The target is a DinI family protein.

Target sequence: MKIELAIDRMKKLPDGAIPELESELLKRLSKQFDNCQLTIKRASNDGLSVFGGDKNEVEQILQETWESADEWFY

Starting nanobody binder, numbered sequentially along its chain: QVQLQESGGGLVQAGGSLRLSCAASGSITSFFILGWYRQAPGKQRELVAHSYSARRTTYADSVKGRFTISRDNAKNTVYLQMNSLKPEDTAVYYCNAEPLLWKSPTENYWGQGTQVTVSS

In silico complex, binder last:
Amino acid sequence: MKIELAIDRMKKLPDGAIPELESELLKRLSKQFDNCQLTIKRASNDGLSVFGGDKNEVEQILQETWESADEWFY
Amino acid sequence: QVQLQESGGGLVQAGGSLRLSCAASGSITSFFILGWYRQAPGKQRELVAHSYSARRTTYADSVKGRFTISRDNAKNTVYLQMNSLKPEDTAVYYCNAEPLLWKSPTENYWGQGTQVTVSS
Repeated sequence: MKIELAIDRMKKLPDGAIPELESELLKRLSKQFDNCQLTIKRASNDGLSVFGGDKNEVEQILQETWESADEWFY
Repeated sequence: QVQLQESGGGLVQAGGSLRLSCAASGSITSFFILGWYRQAPGKQRELVAHSYSARRTTYADSVKGRFTISRDNAKNTVYLQMNSLKPEDTAVYYCNAEPLLWKSPTENYWGQGTQVTVSS
């Protein structure tokens, strides 16, 4: 499964945010899917692309990850 | 569809404190970034603080150490505690919420604003 998450380059992020998000997302995705590849990049728009898997299942994991940001994003 | 409503502004003496509140009509955990901005007369709107989570926050240099952004997820409310206020903090303060990344388009939600006036 290959997952690409684009973050609008105009959004302000704190230093180190991309590696922290990548680490937490990979941890949660790997609990449900084998051989996950995750790429997070700055782009002109926000977006999500999922190849070789169910986009809805990935979106649910992303939603739960961000809704629990108090647990991991400090 | 989410509405944001600021409250808590007013007139305060220099050195004083105020606490602003921003009530959201929906869950604030559904947003990527929650923030406070301000605009003084004749100036551009400027960032005051962003909250990415309860413990991950950033501040404009001009307010670091004096202002604190916080959130109460159960009450769907974002706060700005403003201490050691200065006349240059006088502005209309706006609450802002940015949606989750994969749910663009890039529609941000803004409150109506609350006036803060700091007198000498």

All structures and effects on binding described here are computed, not measured.

How should S53L+L101R rank against the starting binder?

Prediction: Below it. In CDR2, leucine 53 still meets target A69 but loses serine's hydrogen bond to the target's F73 backbone. In CDR3, L101 lay against target L5, I7, K11 and D46, whereas arginine makes only a backbone hydrogen bond to K11. The pose shifts, and either swap could be responsible.

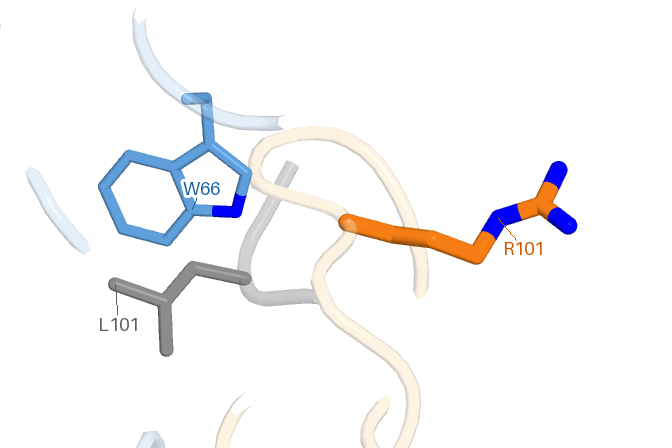
L101R near target W66, with the old binder overlaid on the new pose; close-ups show old side chains gray, new ones orange and target residues blue. These views use one predicted model apiece and draw its polar contacts as dashes; the discussion ignores those that don't recur across predictions.

How does P99M look for binding?

Prediction: Promising, with improved binding. Neither residue at this CDR3 position touches the target steadily, so the benefit is probably indirect, perhaps from releasing proline's backbone constraint. As the pose shifts, binder T29 bonds to the target's E67 backbone and binder F31 settles against target A17 and W66, while binder F32 leaves target K11 and L13. This candidate becomes the current lead.

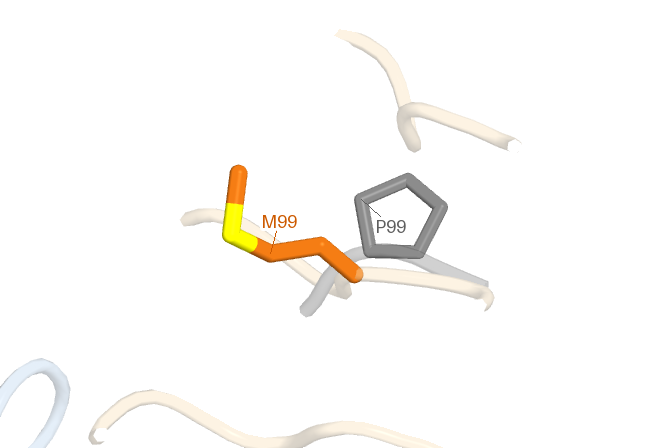
P99M, with the old binder overlaid on the new pose and no target residue close enough to draw.

Can I add S53F without losing binding?

Prediction: No, binding should drop sharply. The lead's S53 rests against target F73 and Y74 and hydrogen-bonds to the Y74 backbone. Phenylalanine reaches target P14 and F73 but loses Y74, suggesting that a bulky ring cannot replace a small hydrogen-bonding group here.

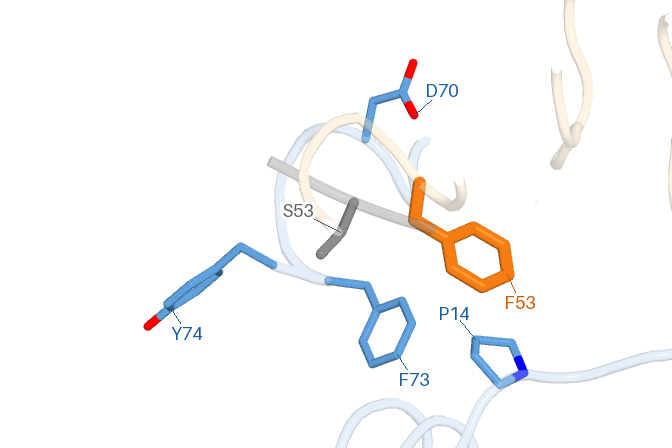
S53F with target P14, D70, F73 and Y74.

Does T29I+R56N lose affinity for the target?

Prediction: Yes, affinity falls. In CDR1, T29 hydrogen-bonds to the backbone of target E67, A69 and D70; isoleucine only grazes W66 and E67. In CDR2, R56 forms a salt bridge with target E20, bonds to the D15 and Y74 backbones and leans on F73 and Y74. The shorter, neutral asparagine just brushes P14. Either loss could matter.

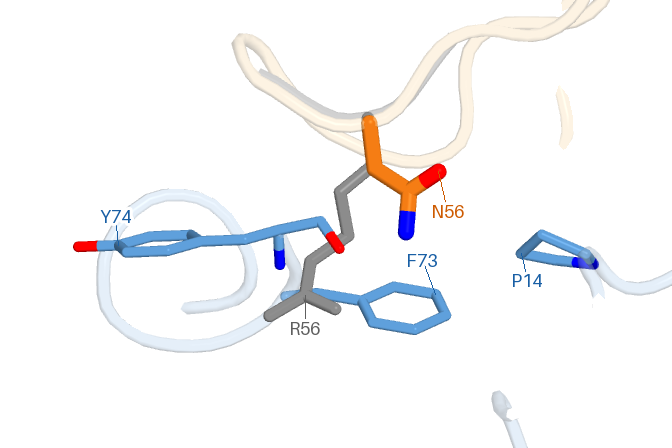
R56N with target P14, F73 and Y74, the old binder overlaid on the new pose.

Would T29Y+L100R bind more tightly or more loosely than the current lead?

Prediction: Much more loosely. The candidate has no reliable modelled placement, so its contacts cannot be read. Tyrosine may disturb binder T29's hydrogen bonds, while arginine puts a positive charge where binder L100 lay against target L13 and the positively charged K11.

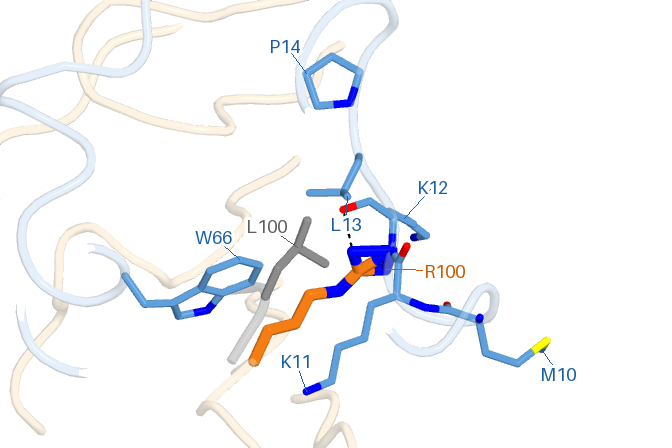
L100R with target M10, K11, K12, L13, P14 and W66.

What does F31I+Y52N+S53T do to the interaction?

Prediction: It loosens it greatly. Isoleucine 31 keeps phenylalanine's contacts with target W66, A69, W72 and F73, trading A17 for P14. Asparagine 52 retains target P14 and adds F73, and threonine 53 still hydrogen-bonds to the target backbone. However, binder R56 loses its bonds to target D15 and Y74. That disturbance may contribute, but no single swap can be blamed.

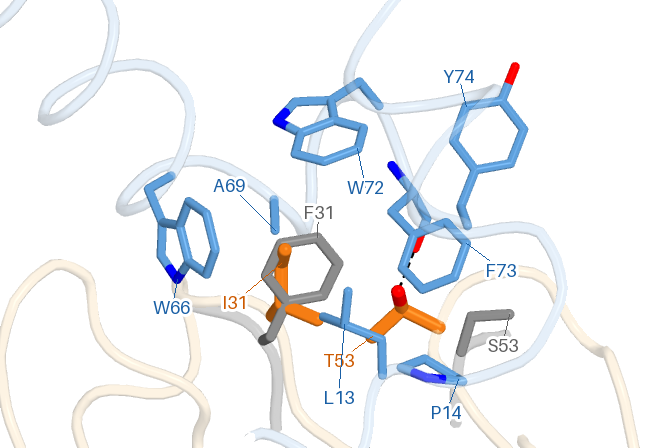
F31I and S53T with target L13, P14, W66, A69, W72, F73 and Y74.

Where should R56N+L101A rank against the current lead?

Prediction: Far below it. Asparagine again gives up arginine's salt bridge and hydrogen bonds, scarcely reaching target D15 and F73. Alanine 101 preserves the backbone bond to target K11, but binder T29 loses its bond to target E67. Position 56 shows the clearest damage, though alanine may add to it.

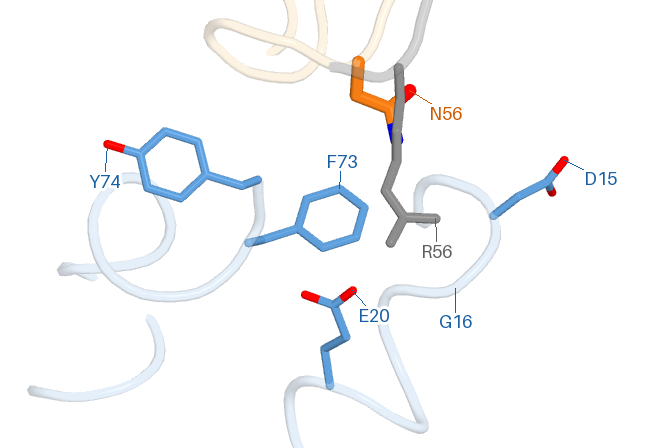
R56N with target D15, G16, E20, F73 and Y74.

What is the binding outlook for T29V+F31A+S53T?

Prediction: Very poor, and the modelled pose is too uncertain to interpret. Valine removes the hydroxyl at binder position 29, alanine removes the ring that sat among target A17, W66, A69, W72 and F73, and threonine adds bulk at 53. Losing the ring is a plausible but unisolated cause.

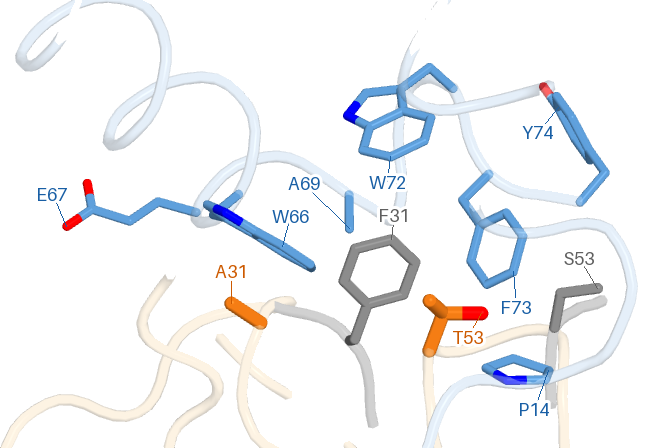
F31A and S53T with target P14, W66, E67, A69, W72, F73 and Y74.

Can I order L101M without worrying about binding?

Prediction: No, binding likely drops. Methionine keeps leucine's backbone hydrogen bond to target K11, so the local contacts do not explain the result. Elsewhere, binder I33 gains target P14 while binder T29 loses its bond to target E67, hinting at a small rearrangement.

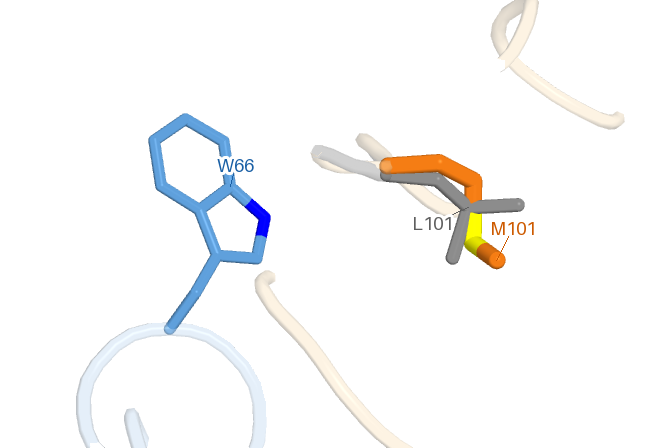
L101M near target W66.

Does R55V cost any affinity?

Prediction: No, affinity is about the same. The lead's R55, in CDR2, rests against target Y74, which valine hardly reaches. That contact seems to contribute little in this setting. The current lead keeps arginine.

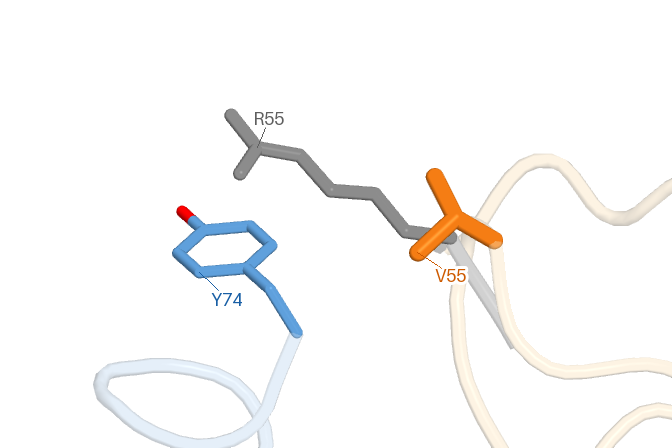
R55V beside target Y74.

Is T29S+S30G a tighter or a looser binder than the current lead?

Prediction: Tighter. Serine 29 gives up threonine's hydrogen bonds and only skims target E67 and D70, while glycine 30 preserves a backbone-to-backbone bond with E67. The contacts do not account for the gain, although glycine may let CDR1 bend more comfortably. Both swaps enter the current lead.

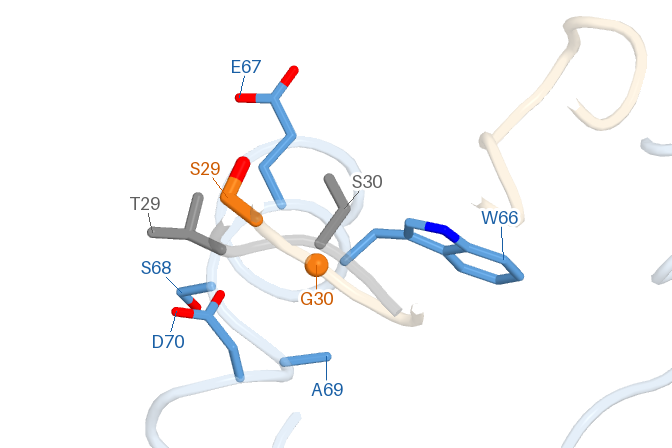
T29S and S30G with target W66, E67, S68, A69 and D70.

What effect does G30S have on the interaction?

Prediction: It loosens it. With serine restored, position 30 loses its backbone bond to target E67 and lies only lightly against W66, E67 and A69. This isolates a benefit from glycine when binder position 29 is serine, possibly through backbone flexibility.

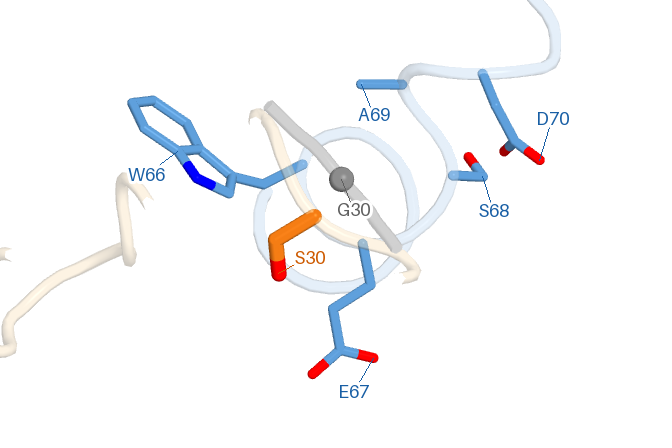
G30S with target W66, E67, S68, A69 and D70.

How should Y52L+R56Y+K103G rank against the current lead?

Prediction: Above it. Leucine 52 keeps target P14 and adds F73. Tyrosine 56 lies against target P14, G16 and F73 and hydrogen-bonds to E20 and the G16 backbone. Binder R55 takes over the salt bridge to E20 and the bond to the Y74 backbone, which may compensate for removing R56. In CDR3, glycine 103 loses lysine's salt bridge to target E59 but retains the backbone bond to D46. The three swaps share the credit and join the current lead.

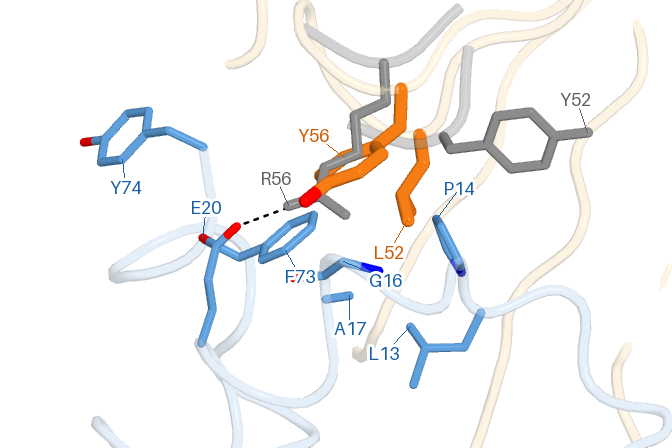
R56Y and Y52L with target L13, P14, G16, A17, E20, F73 and Y74, the old binder overlaid on the new pose.

How does binding look with R55Y+L100F+S104I?

Prediction: Poor; it deteriorates markedly. Tyrosine 55 forfeits the salt bridge to target E20 and the bond to Y74, so this once tolerant position may now matter. In CDR3, phenylalanine 100 trades target L13 for K11, and isoleucine 104 keeps serine's backbone bond to K11. Their separate effects are unknown.

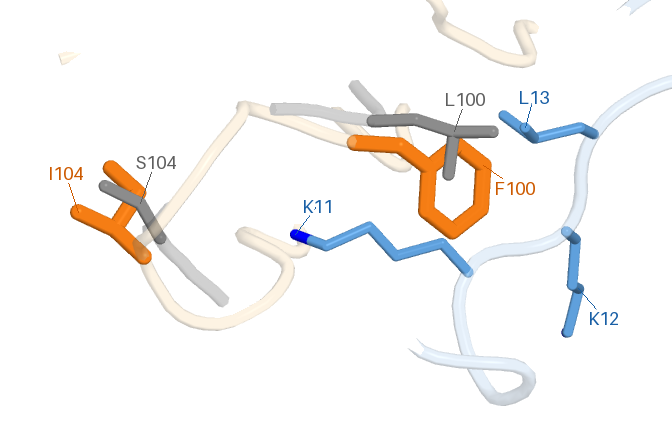
L100F and S104I with target K11, K12 and L13.

Can I make Y56N+L101M+S104L and expect to keep binding?

Prediction: No, binding should fall steeply. Asparagine loses tyrosine's ring contacts and hydrogen bonds, barely reaching target D15, and binder R55 lets go of the target's Y74 backbone. Positions 101 and 104 keep their backbone bonds to target K11. Asparagine again looks too short, though L101M was also unfavorable alone.

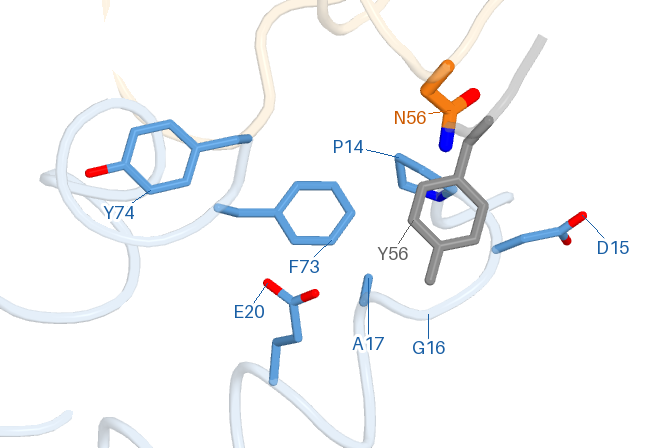
Y56N with target P14, D15, G16, A17, E20, F73 and Y74.

Does S29A+F31P give up affinity?

Prediction: Yes, affinity is lost. Alanine 29 makes less contact with target E67 than serine did. Proline 31 keeps target W66 and A69 but loses L13, W72 and F73, and binder G30's backbone bond to E67 disappears. The missing ring and a stiffer loop are both plausible causes.

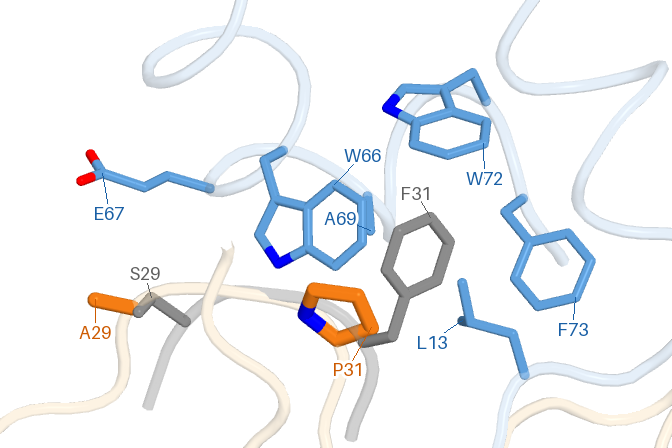
F31P and S29A with target L13, W66, E67, A69, W72 and F73.

The best design overall carries T29S+S30G+Y52L+R56Y+P99M+K103G. It has a confidently modelled interface and is predicted to bind far better than the starting binder.

Final sequence: QVQLQESGGGLVQAGGSLRLSCAASGSISGFFILGWYRQAPGKQRELVAHSLSARYTTYADSVKGRFTISRDNAKNTVYLQMNSLKPEDTAVYYCNAEMLLWGSPTENYWGQGTQVTVSS

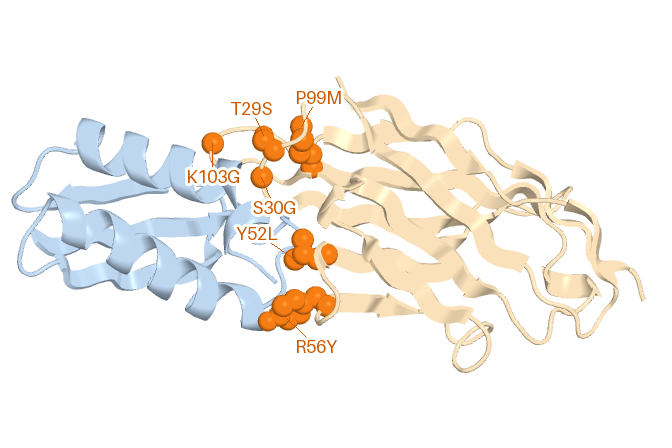
The final complex, with the target pale blue, the binder pale orange and side chains that differ from the start as orange spheres.

For this target, the predictions favor large nonpolar side chains at two spots: binder F31 against target L13, W66, A69, W72 and F73, and binder W102 against target L5, L48, L62 and W66, although no swap tests W102. In CDR1, they favor glycine at 30, bonded to the target's E67 backbone. In CDR2, they favor leucine at 52 beside target P14 and F73, a small serine at 53, and long hydrogen-bonding side chains, R55 and Y56, that reach target E20. In CDR3, they favor methionine over proline at 99 and leucines at 100 and 101, with backbone bonds from binder positions 100, 101, 103 and 104 to target W66, K11 and D46.

The predictions argue against phenylalanine at 53, methionine at 101 and serine at 30 alongside S29. Less certainly, because these swaps only appear in combinations, they also discourage removing the ring at 31, shortening 56 to asparagine and replacing L100.